# Fitting a minibinder to 7-carboxy-7-deazaguanine synthase

This site on a gammaproteobacterial 7-carboxy-7-deazaguanine synthase poses a mixed chemical problem. Nonpolar side chains lie among lysines, arginines and acidic residues, many of them on loops. A binder has to cover the greasy patches without leaving buried polar groups unpartnered.

Target sequence: MYKINEVFETIQGEASFTGCPSIFIRLQGCPVGCAWCDTKQTWHTDDTYLVDLADTVEKKADSDYFANCNAEQILALIRDKKYQAKHIVITGGEPCMYDLNPLCELLHENGFTTQIETSGTFEILAPSETWVTVSPKINMRGGYEVLKSAIHRANEIKHPVAMMRHVEELEDLFEAAGHTPALVYLQPISQKAKATRLAIEVCKAKNWRLSVQVHKYIGIA

Starting 64-residue minibinder: MAILNEIFYRFSEAFNLDDFIDQNPEAYRYLQKVFAKAGLKPEIDDLAELYDVYFKYFEMAAKQ

Predicted complex (target, then binder):
């Protein structure tokens, strides 16, 4: 059983699947508490926020409303909308709070490929053929630790950079895990020229890749 | 450092300034209070400006 916040079709704008038509499935739930956040809505599965699955499709505005469904209902929804993309991106708050094997296995059996976007703070329960993008959140207040198993499982890392400290923190994480994933993307923040120059120089020096947030340049969400 | 990193990652995930404020209303209020206390008076029109002011505050705090 999954809690769906949002389903929509778009173009993946980041990392290895940049430019790939994709169906995004945003799962409800994030365990990380914000130190100044007084809302529990991202933690709660409060039934007052429960809506029909159809109400989660192509939302006009962000909301905490969600629908309960199983993998078969998700597949049926995708077919009813007649989405043409063959790639599914499972994201959310933290999608790895769920066992994603039932969903991903069903989608694979029905001709889709799957990708997970995760912070790497939960064990990744998904088939081996699912592409895993880990965007680690390093040294966060009240946050969960990035799991070594997530670093080992990652098909790619995507990491935001504004200054060299962010690169150093990422390298410390790889050293602690005893593993550097084969694909590492540095993503300069907010289209800043200085961050972009730094990211380019580090990528050249380390044989890493640059991820440009294409959706911010061409005005898609 | 931990709170600064949390804010950094929220900046990195936001589509634009309106999205940041909508997704992080408490963080945005926190930033406004901190900027005012530090004597920083930002006219923030976009996410890049918010980050510039945030980074300036971080540099000031790191020298304490």
């Amino acid at each position: 059983m999954y809690k769906i916040n949002e389903v929509f079709e778009t173009i993946q704008g980041e990392a290895s699947f940049t430019g790939c038509p994709s169906i995004f499935i945003r799962l409800q739930g994030c365990p990380v508490g914000c130190a100044w956040c007084d809302t529990k809505q991202t933690w709660h599965t409060d039934d007052t926020y429960l809506v029909d699955l159809a109400d989660t499709v192509e939302k006009k505005a962000d909301s905490d409303y969600f629908a309960n469904c199983n993998a078969e209902q998700i597949l049926a929804l995708i077919r009813d909308k007649k989405y043409q993309a063959k790639h599914i991106v499972i994201t959310g708050g933290e999608p790895c709070m769920y066992d994603l094997n039932p969903l991903c296995e069903l989608l694979h059996e029905n001709g889709f490929t799957t990708q997970i976007e995760t912070s790497g703070t939960f064990e990744i329960l998904a088939p081996s053929e699912t592409w895993v993008t880990v965007s680690p959140k390093i040294n966060m207040r009240g946050g969960y630790e990035v799991l070594k198993s997530a670093i080992h499982r990652a098909n790619e890392i995507k990491h935001p950079v504004a200054m060299m400290r962010h690169v150093e923190e990422l390298e410390d994480l790889f050293e602690a895990a005893g593993h550097t994933p084969a694909l590492v993307y540095l993503q300069p923040i907010s289209q800043k020229a200085k961050a972009t120059r730094l990211a380019i120089e580090v990528c050249k020096a380390k044989n890493w890749r640059l991820s440009v947030q294409v959706h911010k340049y061409i005005g898609i969400a | 450092m931990a709170i600064l990193n949390e804010i950094f990652y929220r900046f990195s995930e936001a589509f634009n300034l309106d999205d940041f404020i909508d997704q992080n209303p408490e963080a945005y209020r926190y930033l406004q209070k901190v900027f005012a206390k530090a004597g920083l008076k930002p006219e923030i029109d976009d996410l890049a400006e918010l980050y510039d002011v945030y980074f300036k505050y971080f540099e000031m705090a790191a020298k304490q």

All structures and binding changes here are computed by a prediction model, not measured. Each variant carries one swap in the binder and is compared with the template, the best design so far.

## 1. E13K

Is the binder predicted to attach better after E13K?

Result: No, less well. In helix 1, the binder's Glu13 forms a salt bridge with target Lys137. With lysine there, the model finds no reliable placement for the binder, plausibly because the charge pairing is gone.

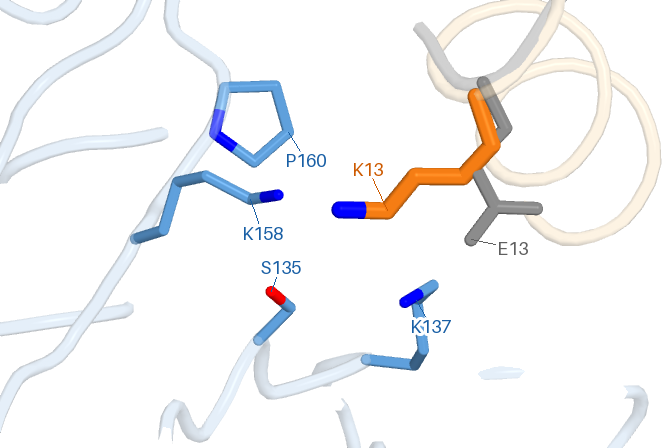
E13K laid onto the earlier pose, with the old side chain gray, the new one orange and target residues, including Lys137 and Lys158, blue. These views use one predicted model apiece and draw its polar contacts as dashes; only those that persist from model to model count as bonds in the text.

## 2. M1H

Does M1H show enhanced predicted affinity over the template?

Result: No, comparable. Met1, at the binder's tip, rests against target Arg165, whereas histidine finds no lasting partner. Binder Ile3 also loses contact with target Trp36. Neither contact seems essential, and the template stays.

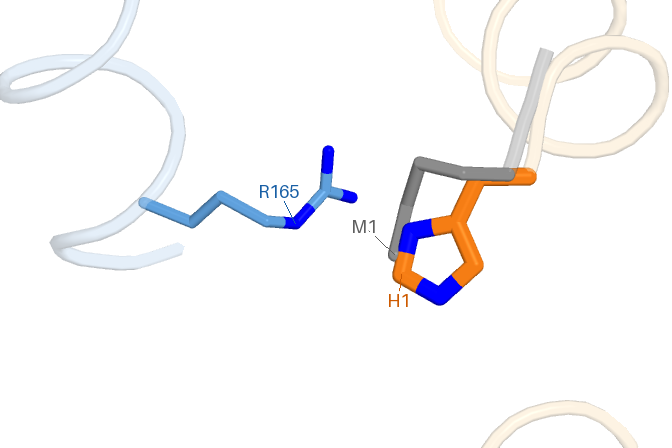
M1H beside target Arg165.

## 3. A14K

Is A14K a predicted improvement over the template?

Result: No, a step backward. Ala14, in the loop after the binder's helix 1, hydrogen-bonds through its backbone to target Lys216. The lysine variant cannot be docked with confidence. Lysine has the same backbone groups, so that bond alone does not explain the decline.

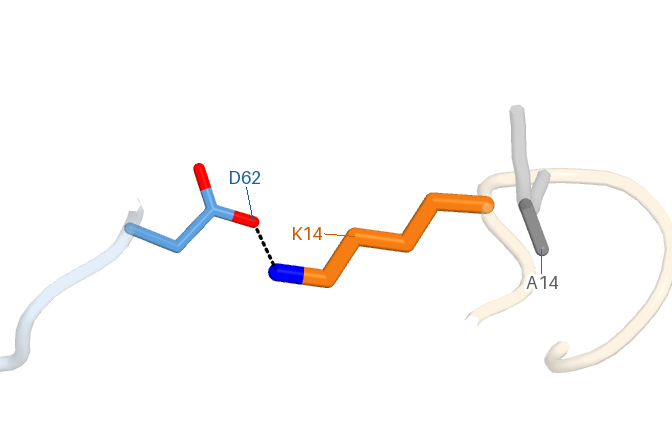
A14K with target Asp62.

## 4. R10M

Should I expect R10M to boost binding?

Result: Yes, a boost is predicted. Arg10 in the binder's helix 1 only grazes target Cys34, while methionine settles against target Trp36. A flexible nonpolar chain suits an indole ring, which may explain the gain.

Elsewhere, binder Phe58 gains contact with target Arg165 as Met1 loses it, and binder Asn5 gives up a hydrogen bond to the backbone of target Ile138. R10M joins the template.

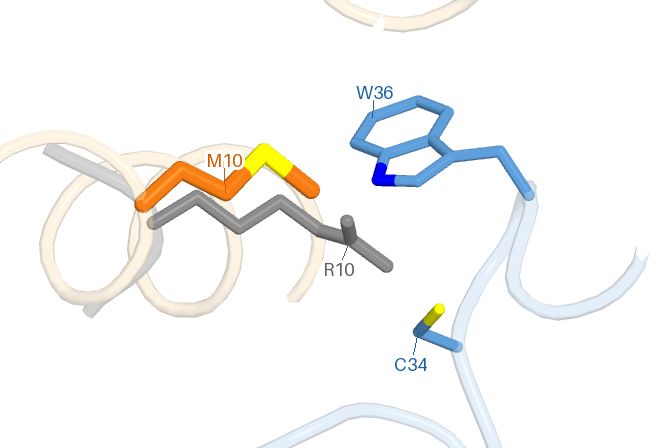
R10M with target Cys34 and Trp36.

## 5. F8A

Which better describes F8A in the model: a stronger binder than the template, or a weaker one?

Result: A much weaker one. From helix 1, the binder's Phe8 nestles among target Pro160, Val161, Ala162, His166 and Ile189. Alanine's methyl group probably leaves this largely nonpolar patch unfilled, and no dependable complex emerges.

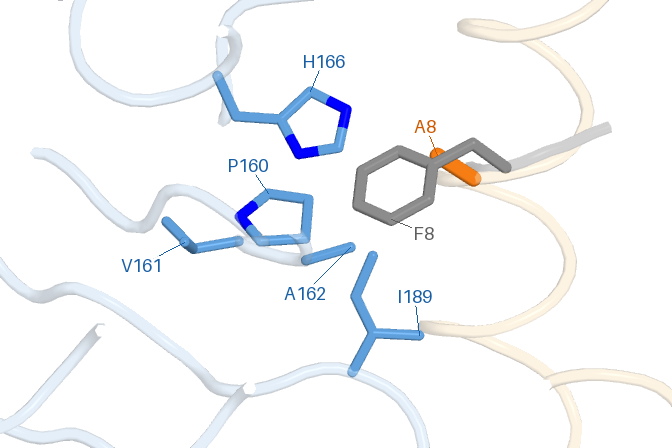
F8A amid target Pro160, Val161, Ala162, His166 and Ile189.

## 6. F11M

Relative to the template, would F11M be expected to raise or lower binding?

Result: Raise it, most likely. Phe11 in the binder's helix 1 touches target Ile189, yet methionine keeps no steady hold on the target. Binder Phe55 gains contact with target Ala162 and His166, while binder Phe8 and Tyr51 part from target Val161 and Lys192, respectively.

The helices may settle differently, but these mixed changes give no clear explanation. F11M is carried forward alongside R10M.

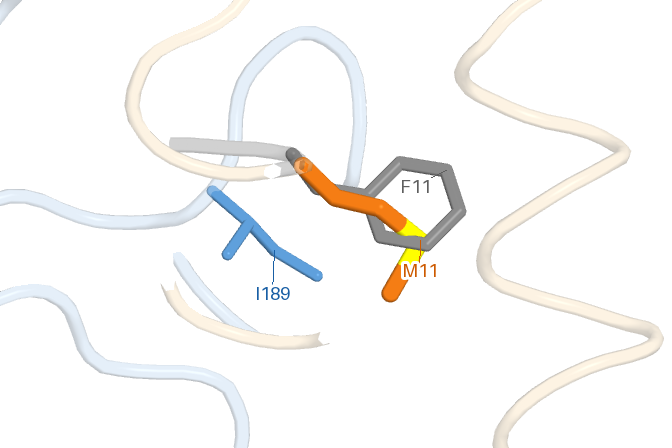
F11M near target Ile189.

## 7. F58Y

Is the binder predicted to attach better after F58Y?

Result: No, about as before. Phe58 in the binder's helix 4 lies against target Arg165, and tyrosine keeps that contact while adding a hydrogen bond to it. The new bond may merely replace one to water. The template keeps Phe58.

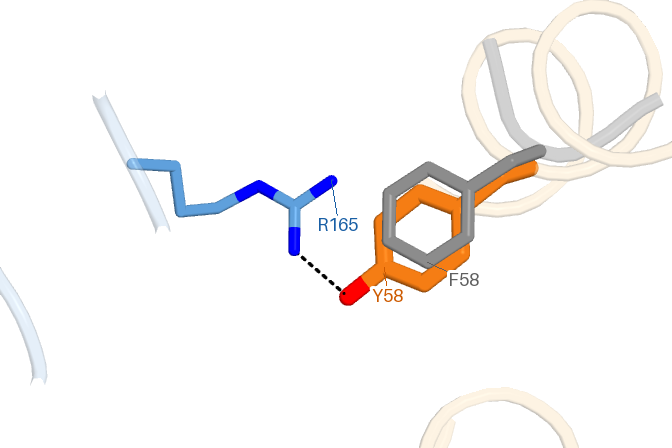
F58Y beside target Arg165.

## 8. A27L

Does A27L show enhanced computed affinity over the template?

Result: No, sharply diminished. Both alanine and leucine at this spot in the binder's helix 3 touch target Trp36. With leucine, however, binder Ile7 loses Trp36, binder Phe55 loses target His166, and the hydrogen bonds of binder Asn5 and Glu6 rearrange. The extra bulk may push the interface out of register.

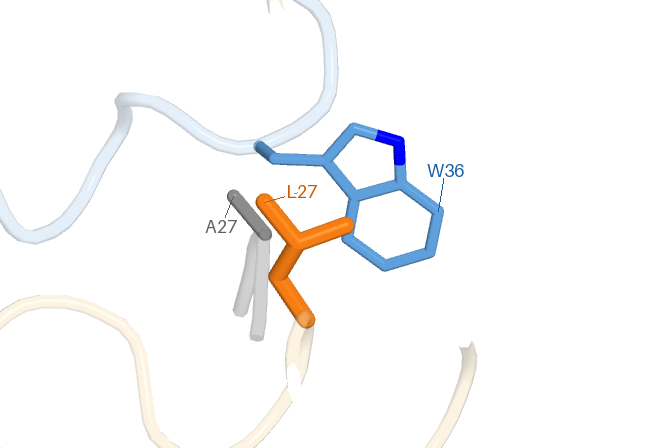
A27L against target Trp36.

## 9. Y9Q

Is Y9Q a predicted improvement over the template?

Result: No, a large step backward. Tyr9 in the binder's helix 1 fits against target Lys137, Met140, His159 and Pro160 and hydrogen-bonds to the backbone of Ile138. Glutamine can form hydrogen bonds but presumably cannot replace the ring's reach and surface, and the binder's placement becomes uncertain.

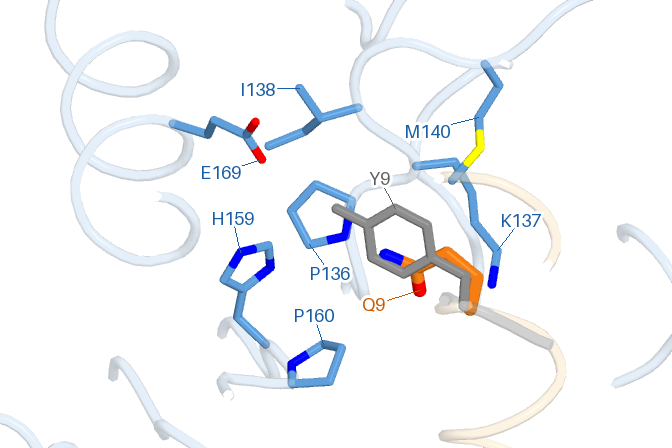
Y9Q among target Lys137, Ile138, Met140, His159 and Pro160.

## 10. E26D

Should I expect E26D to boost binding?

Result: No, expect no real change. Glu26 in the binder's helix 3 touches target Trp36 and sits near the like charge of target Asp38. The shorter aspartate keeps Trp36, touches target Thr39 and no longer crowds Asp38. These adjustments seem to matter little, and Glu26 stays.

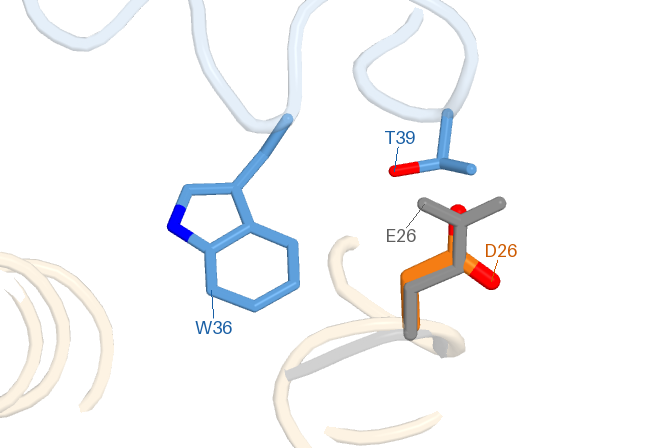
E26D with target Trp36 and Thr39.

## 11. Q23V

Is Q23V modelled as a stronger binder than the template, or a weaker one?

Result: Neither; it comes out equivalent. Gln23 in the binder's helix 2 leans on target Asp62 and hydrogen-bonds to it, whereas valine only brushes it. That bond appears dispensable, but the swap is not kept.

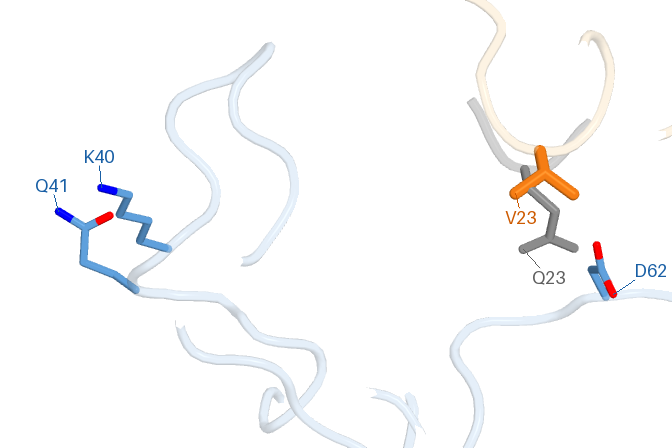
Q23V near target Lys40, Gln41 and Asp62.

## 12. Y9D

Relative to the template, would Y9D be expected to raise or lower binding?

Result: Lower it, by a wide margin. Aspartate is far shorter than the binder's Tyr9, and the model reaches no trustworthy arrangement. An acid might seem suited to target Lys137, but, as with glutamine, losing the ring's packing probably dominates.

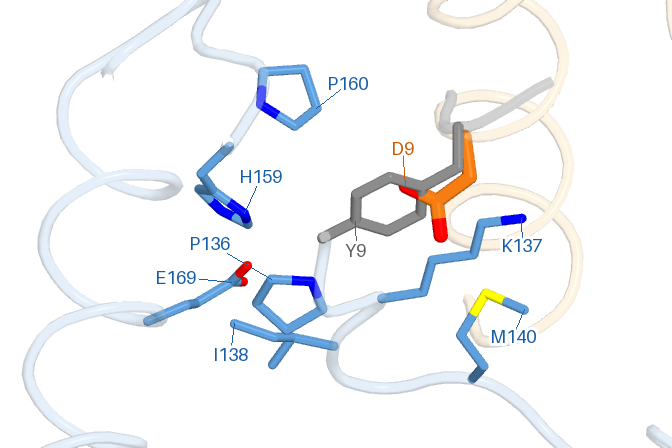
Y9D laid onto the earlier pose, with target Lys137, Ile138, Met140, His159 and Pro160.

## 13. E13L

Is the binder predicted to attach better after E13L?

Result: No, far less well. Leucine cannot reproduce the salt bridge from binder Glu13 to target Lys137, and the variant has no convincing docked position. Since both a positive and a neutral replacement fare worse, the negative charge is probably what counts.

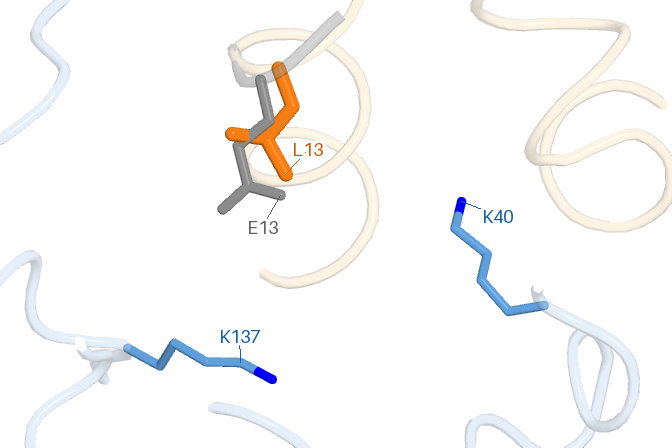
E13L with target Lys40 and Lys137.

## 14. L47A

Does L47A show enhanced predicted affinity over the template?

Result: No, greatly diminished. Leu47 in the binder's helix 4 only skims target Ser190 and Lys216, and alanine makes no stable contact. Binder Gln23 loses its bond to target Asp62 and binder Phe55 leaves target His166, while binder Phe58 reaches target Met163.

These shifts hardly explain so large a drop. Leucine may instead support the binder's own fold.

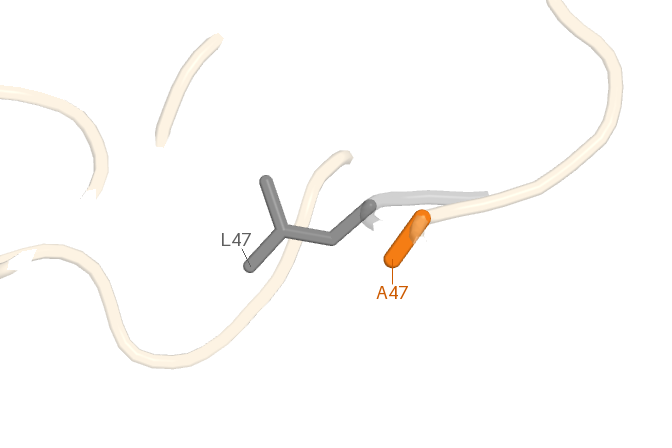
L47A, with the old binder laid onto the new pose and no target residue close enough to draw.

## 15. F55E

Is F55E a predicted improvement over the template?

Result: Yes, an improvement. Phe55 in the binder's helix 4 covers target Ala162, Met163 and His166. Glutamate retains Met163 and forms a salt bridge with target Arg165, which plausibly outweighs the lost packing. Binder Phe8, Ser12 and Ala48 also pick up target Val161, Ile189 and Lys192, respectively. The swap is kept.

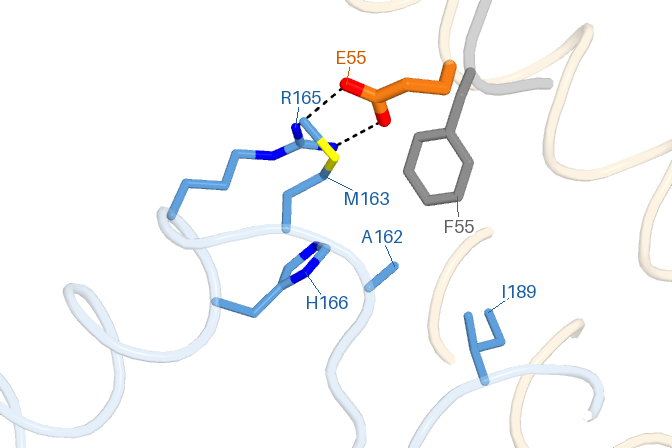
F55E with target Ala162, Met163, Arg165, His166 and Ile189.

## What does this target want from a binder?

The best design overall combines R10M, F11M and F55E. It is predicted to bind far better than the start, with a confidently modelled interface.

Final sequence: MAILNEIFYMMSEAFNLDDFIDQNPEAYRYLQKVFAKAGLKPEIDDLAELYDVYEKYFEMAAKQ

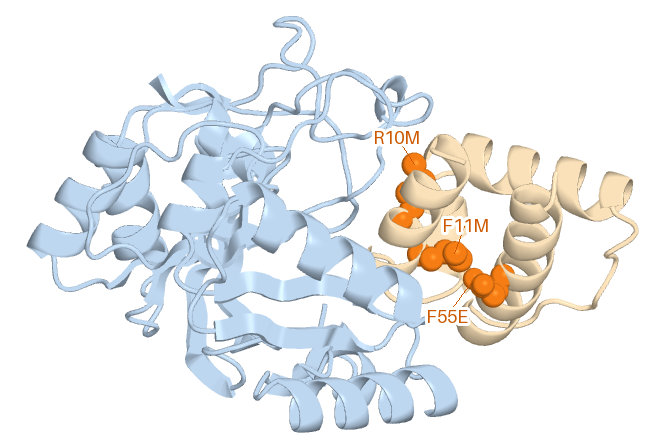
The final complex, with the target pale blue, the binder pale orange and the side chains that differ from the start as orange spheres.

The predictions favor an interface anchored by the binder's helix 1. Aromatic Phe8 and Tyr9 cover the surface around target Pro160, and acidic Glu13 pairs with target Lys137. Beside target Trp36, they favor nonpolar methionine at binder position 10 and a small residue at 27. They also prefer an acid at binder position 55, facing target Arg165, and, for less evident reasons, methionine at 11 and leucine at 47.

They argue against removing the rings at binder positions 8 and 9, giving up the acid at 13, placing lysine at 14, enlarging 27 or trimming 47. Positions 1, 23, 26 and 58 tolerate the swaps tried without benefit, so a contact gained or lost does not always change predicted binding.